Researcher: The target is a protein-tyrosine-phosphatase from Actinomycetes.

Target sequence: MTPPENDNQLHIVFVCTGNICRSPMAEIITHDAMETDMLDLLARVSSCGLGGWHVGQGADERAVAELRRGGHDGAHHRASQLGEEHMDADLFVAMDTGHRDALLERGIPEEKVRLMRSFDPNSPEDASVEDPFYGTEEDFERTRKEIDASVPGLLDWIRQQRD

Starting minibinder sequence: SRAETVAFFNELVQAIEDGEDYKDLGEELKAFMSSLKKEDPKLFKELHGILDNVDATFYEIAENIAELLGLDLSDEQIEAFAEFIESYMENMR

Here is the predicted structure of the unmutated complex.
Amino acid sequence: MTPPENDNQLHIVFVCTGNICRSPMAEIITHDAMETDMLDLLARVSSCGLGGWHVGQGADERAVAELRRGGHDGAHHRASQLGEEHMDADLFVAMDTGHRDALLERGIPEEKVRLMRSFDPNSPEDASVEDPFYGTEEDFERTRKEIDASVPGLLDWIRQQRD
Amino acid sequence: SRAETVAFFNELVQAIEDGEDYKDLGEELKAFMSSLKKEDPKLFKELHGILDNVDATFYEIAENIAELLGLDLSDEQIEAFAEFIESYMENMR
């Protein structure tokens, strides 16, 4: 059994600072939505942090709990740092404007970088998913809901890249 | 307040020099930052941005916090603070 070689499969990478709260939630929610919508052959998702402090660690337990409330399983996430394995990405999805700016500064073309909330048609311009780390359960719930609201637009983007 | 934040960080650096447990101090920093987020969101954003600067060394992060808050720290105190910050980012943040 060998994984299929899928040269036409888009690679989408969610980026936050530590890859333990925001970007794991975005990856997992998007992955599950892609499976439901039968898009997993067209695209694959991964996530990473700009910092390497947490590499190999699981997601924040508060993020895992919030994912579970949304019907998702985050228990197997392991944090990674932005590196060579992500450089083939067709799209980097930055969780906040600081992440977007850091990606651009690293030389990633502007056309390959989008804010997560840019996929939510009801969001303000340049809307961020704020870091919930120093917040409460309400901050993690807000993070999940902001991601949830953005996923349909991201899936539409995937469909539009087909052909 | 700014004055309370300055006091907190001066006491934190002293506790680091006194050899207090980094896990306990990290919990104190986390609790302080959570409280600051509610009480002074502008100062919180400045401190949060310094702590989370992935392009800075831990020594530079310590220096930038000291500069932001006007802390009068020796080079040794900045080094000790940087070592604590490294532990905090790896184990608590």

Modeller: Every structure and binding change here is a computed prediction, not a laboratory measurement.

Researcher: The first candidate has the substitutions S34L and D55T. The binder's Ser34, in helix 2, hydrogen-bonds to the backbone of target Tyr134. Its Asp55, in a loop, forms a salt bridge with target Arg106 but lies near target Glu105.

Modeller: The pair is predicted to bind worse, so the starting design remains the baseline. Leu34 rests against target Gly135, and Thr55 finds no lasting partner. Either lost polar interaction could be responsible.

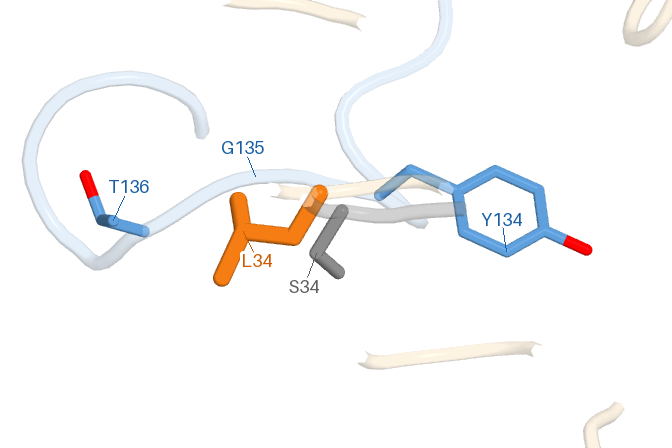
S34L beside target Tyr134, Gly135 and Thr136, with the old side chain gray, the new one orange and target residues blue. Only one of the repeated predictions is pictured each time, with dashes for its possible hydrogen bonds; some don't hold up in repeat predictions, and the text doesn't count them.

Researcher: What about K30F with E90T? Binder Lys30, in helix 2, lies against target Phe133 and Tyr134, near Arg62. Binder Glu90, in helix 5, makes a backbone hydrogen bond to target Gln57.

Modeller: This candidate is predicted to bind better and becomes the baseline. Phe30 meets the same two rings without bringing a positive charge near Arg62, while Thr90 only grazes target Trp53, His54 and Gln57. Aromatic packing with less repulsion is a plausible reason, though neither substitution appears alone.

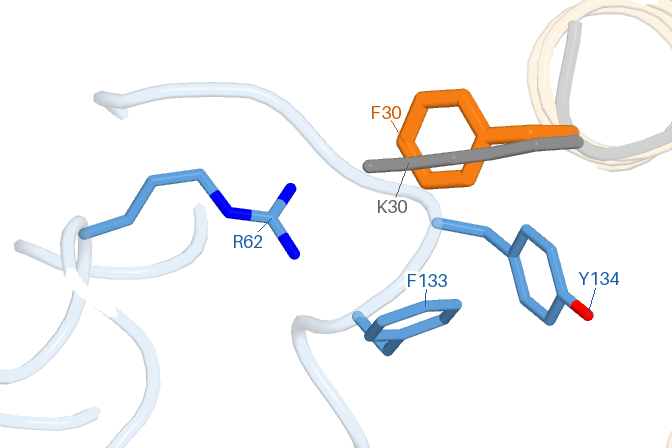
K30F with target Arg62, Phe133 and Tyr134.

Researcher: Take S34N and M92R. Binder Ser34 has its hydrogen bond to the target backbone, and Met92, in the binder's tail, just brushes target Phe133.

Modeller: Predicted binding is about the same, and the baseline stays. Asn34 preserves the hydrogen bond, Arg92 lies against Phe133 and hydrogen-bonds to target Tyr134, and binder Phe30 reaches target Arg62. The added contacts bring no evident benefit.

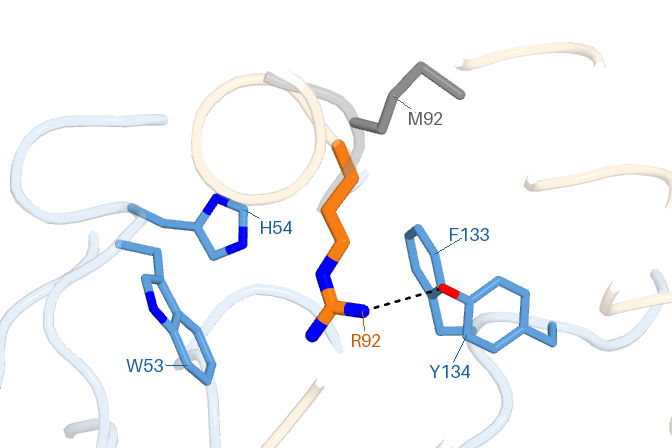
M92R with target Trp53, His54, Phe133 and Tyr134.

Researcher: And Y88K? In the baseline, Tyr88 of binder helix 5 both touches and hydrogen-bonds to target Tyr134.

Modeller: It is predicted to bind worse and is not kept. Lys88 makes no stable contact with the target, and a new hydrogen bond from binder Asp52 to target Thr17 does not compensate. A flexible, charged chain probably cannot replace the ring and its hydroxyl.

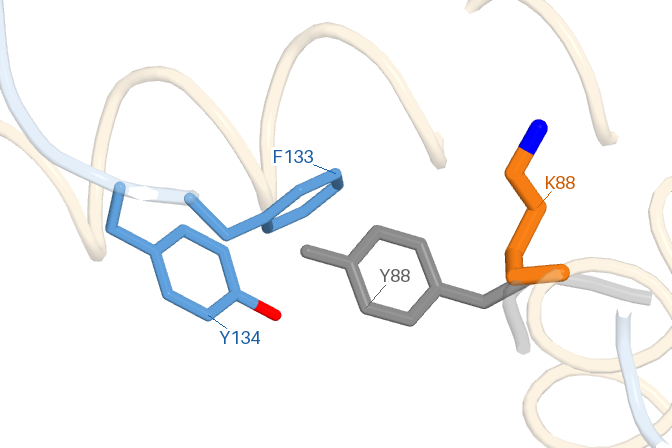
Y88K near target Phe133 and Tyr134.

Researcher: H48K changes binder helix 3, where His48 sits against target Asp131 and Tyr134 and hydrogen-bonds to that aspartate.

Modeller: With lysine there, the design is predicted to bind better, giving a new baseline. Lys48 touches both residues and forms a salt bridge with Asp131. A full positive charge likely suits the carboxylate better than a mostly neutral histidine, even with target Arg22 nearby.

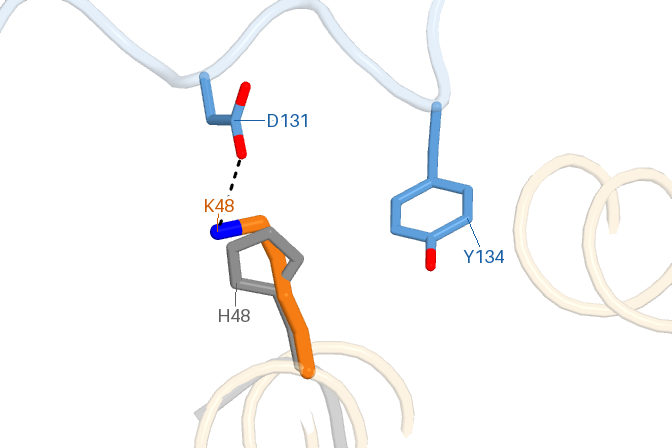
H48K with target Asp131 and Tyr134.

Researcher: How does M33K fare? Met33, in binder helix 2, nestles against target Tyr134.

Modeller: It is predicted to bind far worse, so Met33 stays. No reliable bound arrangement emerges, leaving no new contacts to describe. My inference is that this spot beside the ring needs a nonpolar side chain, since burying a charge is costly.

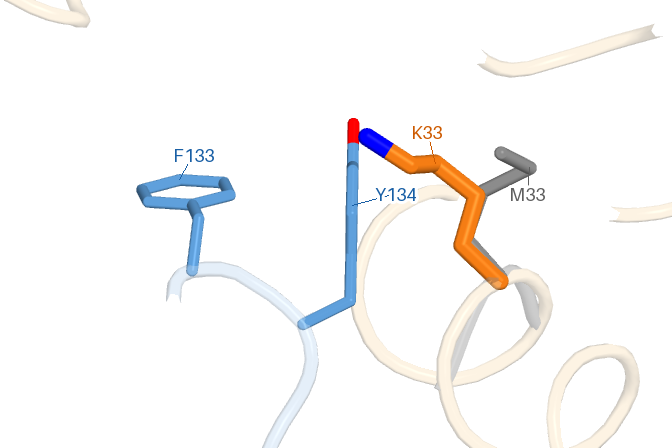
M33K laid onto the earlier design's pose, near target Phe133 and Tyr134.

Researcher: Consider Y88L, again replacing the binder tyrosine that touches and hydrogen-bonds to target Tyr134.

Modeller: The candidate is predicted to bind far worse and is dropped. Leu88 has no consistent target contact, and binder Arg93 loses its interactions with target His54, Asp131 and Phe133. Given the lysine result too, position 88 seems to need tyrosine's shape or hydroxyl, beyond mere hydrophobicity.

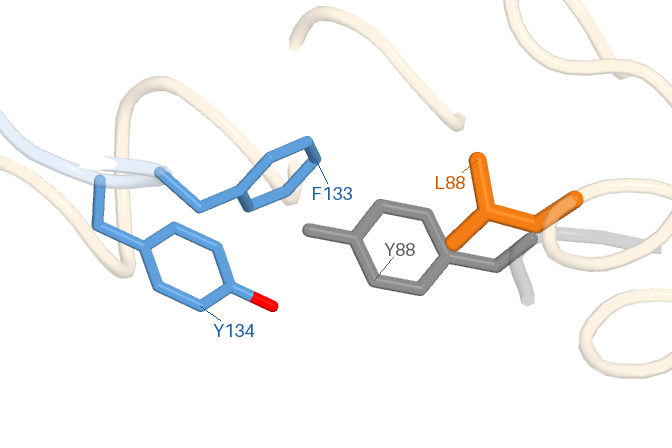
Y88L near target Phe133 and Tyr134.

Researcher: Now S34N with R93E. Binder Ser34 bonds to the target Tyr134 backbone. Arg93, the binder's terminal residue, has a salt bridge to target Asp131, a backbone hydrogen bond to His54, and packing against Phe133 and Tyr134.

Modeller: Together they are predicted to bind worse, and neither carries forward. Asn34 retains the hydrogen bond, but Glu93 settles on no target residue. Since S34N was tolerated in another pair, I suspect the negative charge near Asp131, though that effect is not isolated.

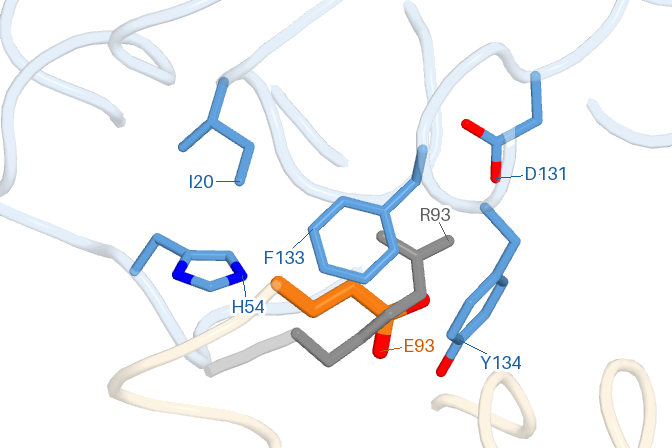
R93E with target Ile20, His54, Asp131, Phe133 and Tyr134.

Researcher: What if the same two binder residues, with those same contacts, receive S34I and R93W?

Modeller: The prediction is essentially unchanged, so the baseline holds. Ile34 leans on target Tyr134, and Trp93 has no persistent contact. Binder Thr90 meets target Trp53, while binder Lys37 loses its salt bridge to target Asp139. Apparently neither Ser34's hydrogen bond nor Arg93's contacts are indispensable.

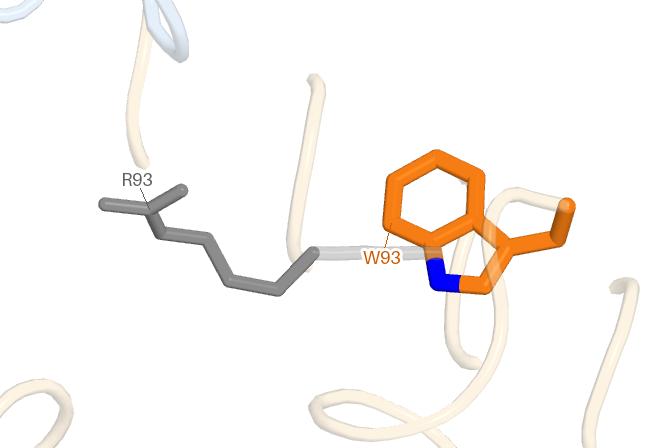
R93W, with the old binder laid onto the new pose and no target residue close enough to draw.

Researcher: Another candidate combines K37E and V54A. Lys37, in binder helix 2, forms salt bridges with target Glu130 and Asp139. Val54, in a binder loop, fits against target Leu50, Gly51 and Trp53.

Modeller: This one is predicted to bind far worse, with no trustworthy model of the complex, and is discarded. Glutamate would face two acidic residues, and alanine would fill less of a nonpolar patch. Either or both could explain the drop.

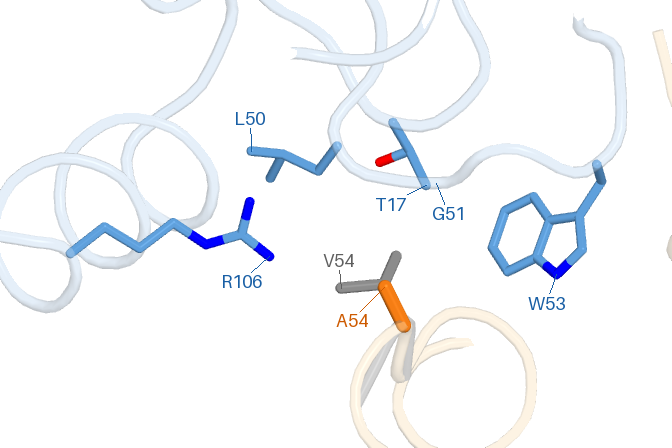
V54A laid onto the earlier design's pose, with target Thr17, Leu50, Gly51, Trp53 and Arg106.

Researcher: What does D52R do? Asp52, in binder helix 3, sits near the similarly charged target Asp131.

Modeller: The variant is predicted to bind far worse, so Asp52 remains. Arg52 does pair with Asp131 and touch target Thr17, but it also approaches target Arg22. Binder Thr90 gains contact with target Trp53, while binder Lys37, Lys48 and Arg93 lose contacts with target Glu130, Asp131 and His54, respectively. Bulk and repulsion may outweigh the new salt bridge.

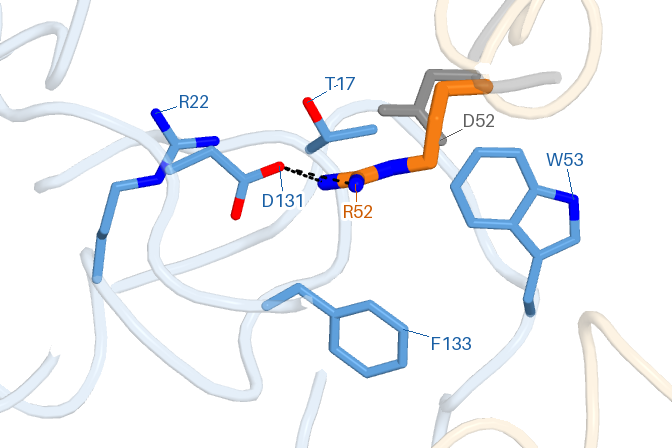
D52R with target Thr17, Arg22, Trp53, Asp131 and Phe133.

Researcher: And R93Y alone, replacing the binder arginine that contacts target His54, Asp131, Phe133 and Tyr134?

Modeller: It is predicted to bind about as well as the baseline, which stays. Tyr93 lies against target Ile20 and Asp60 instead, suggesting that the tail can change partners at little cost.

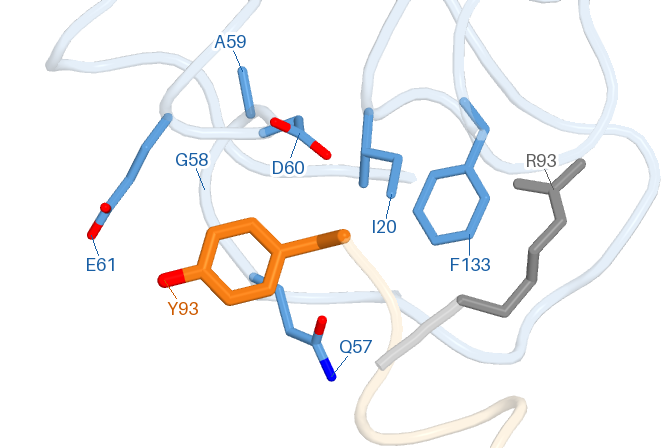
R93Y with the old binder laid onto the new pose, near target Ile20, Gln57, Asp60 and Phe133.

Researcher: Take F44Y with M89E. Phe44, in binder helix 3, presses against target Tyr134, and Met89, in binder helix 5, against target Trp53.

Modeller: The combination is predicted to bind far worse and is set aside. It yields no dependable binding geometry. An extra hydroxyl might crowd Tyr134, or a short acidic chain might suit Trp53 poorly; the two cannot be separated.

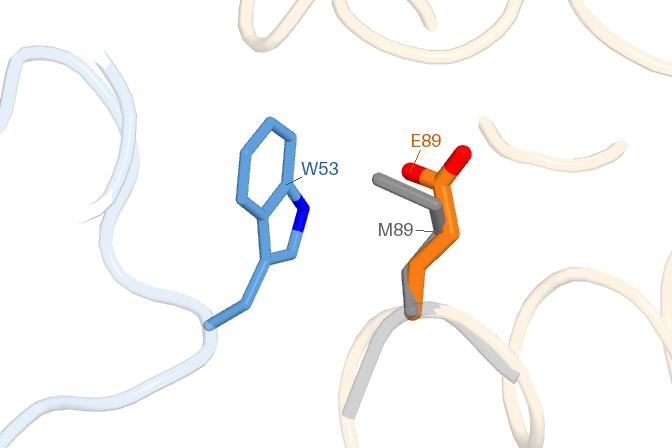
M89E laid onto the earlier design's pose, beside target Trp53.

Researcher: R93A shortens the binder side chain that pairs with target Asp131 and touches Phe133 and Tyr134. What follows?

Modeller: Predicted binding hardly moves, and the baseline is unchanged. Ala93 only skims target Ile20, His54, Asp60 and Phe133. The arginine's salt bridge therefore seems to add little, perhaps because a chain end is mobile.

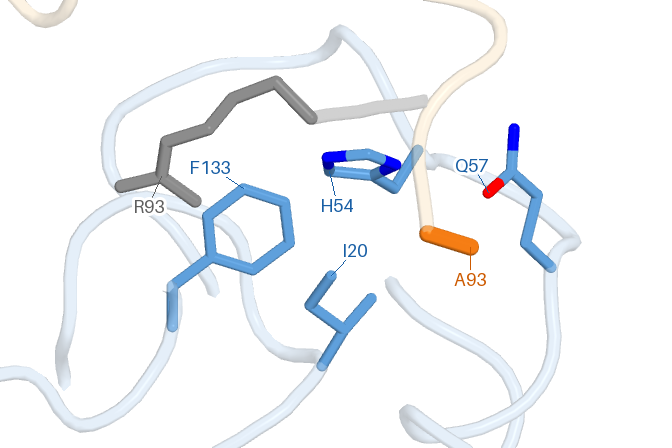
R93A with the old binder laid onto the new pose, near target Ile20, His54, Gln57 and Phe133.

Researcher: What about K37R and M89K? Binder Lys37 pairs with target Glu130 and Asp139, and binder Met89 rests on target Trp53.

Modeller: The candidate is predicted to bind better and becomes the baseline. Arg37 keeps the Asp139 bridge and reaches target Tyr134, despite nearby target Arg142. Lys89 still lies on Trp53 and adds a backbone hydrogen bond to target His54. Binder Met92 gains packing on target Phe133, while binder Tyr88 loses its packing and Arg93 its polar contacts. Long, positive side chains may suit both aromatic neighbours, but neither substitution can be credited alone.

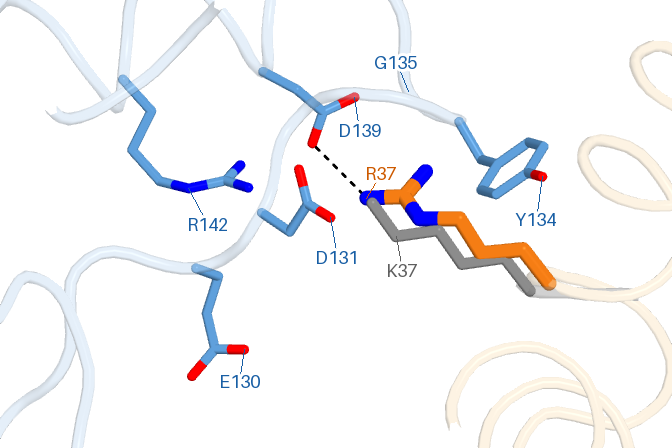
K37R with target Glu130, Asp131, Tyr134, Asp139 and Arg142.

Researcher: And R93F? In this baseline, binder Arg93 only lightly contacts the target, around Ile20, His54, Gln57 to Asp60, Arg62 and Phe133.

Modeller: It is predicted to bind neither better nor worse, so Arg93 stays. Phe93 settles against Phe133 while binder Met92 loses that contact, which looks like an even trade.

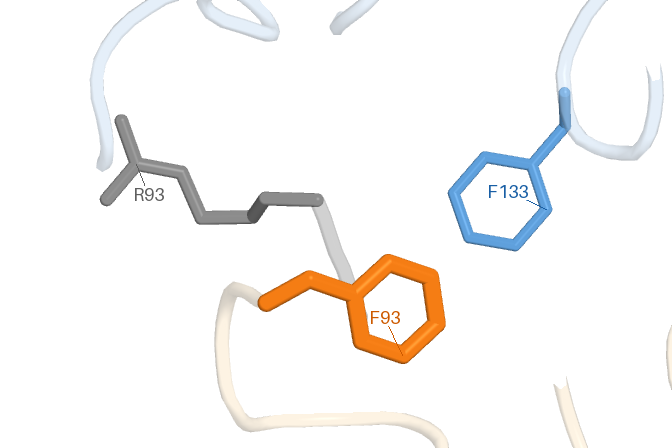
R93F with the old binder laid onto the new pose, beside target Phe133.

Researcher: Which design comes out best overall?

Modeller: The one carrying K30F, K37R, H48K, M89K and E90T. It is predicted to bind far better than the start, with a confidently modelled interface.

Final sequence: SRAETVAFFNELVQAIEDGEDYKDLGEELFAFMSSLRKEDPKLFKELKGILDNVDATFYEIAENIAELLGLDLSDEQIEAFAEFIESYKTNMR

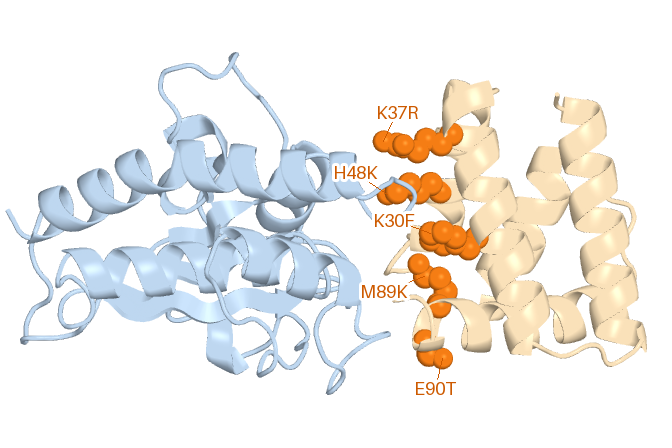
The whole final complex, with the target pale blue, the binder pale orange and side chains that differ from the start as orange spheres.

Researcher: What does this target want from a binder?

Modeller: The predictions favor surrounding target Tyr134 with the binder's nonpolar Phe30, Met33 and Phe44, plus a hydrogen bond from Tyr88. They favor positive side chains at binder positions 48 and 37, facing target Asp131 and Asp139. Binder Val54, Phe58 and Lys89 cover target Trp53, and binder Asp55 pairs with target Arg106. Support is clearest for binder positions 33, 48 and 88, where single substitutions changed the outcome.

On the binder, avoid lysine at 33, lysine or leucine at 88, and arginine at 52, despite the salt bridge it offers. Acidic residues at 37, 89 and 93 are suspect, though each appears only in a pair. Position 93 otherwise accepts small or aromatic side chains with no predicted gain.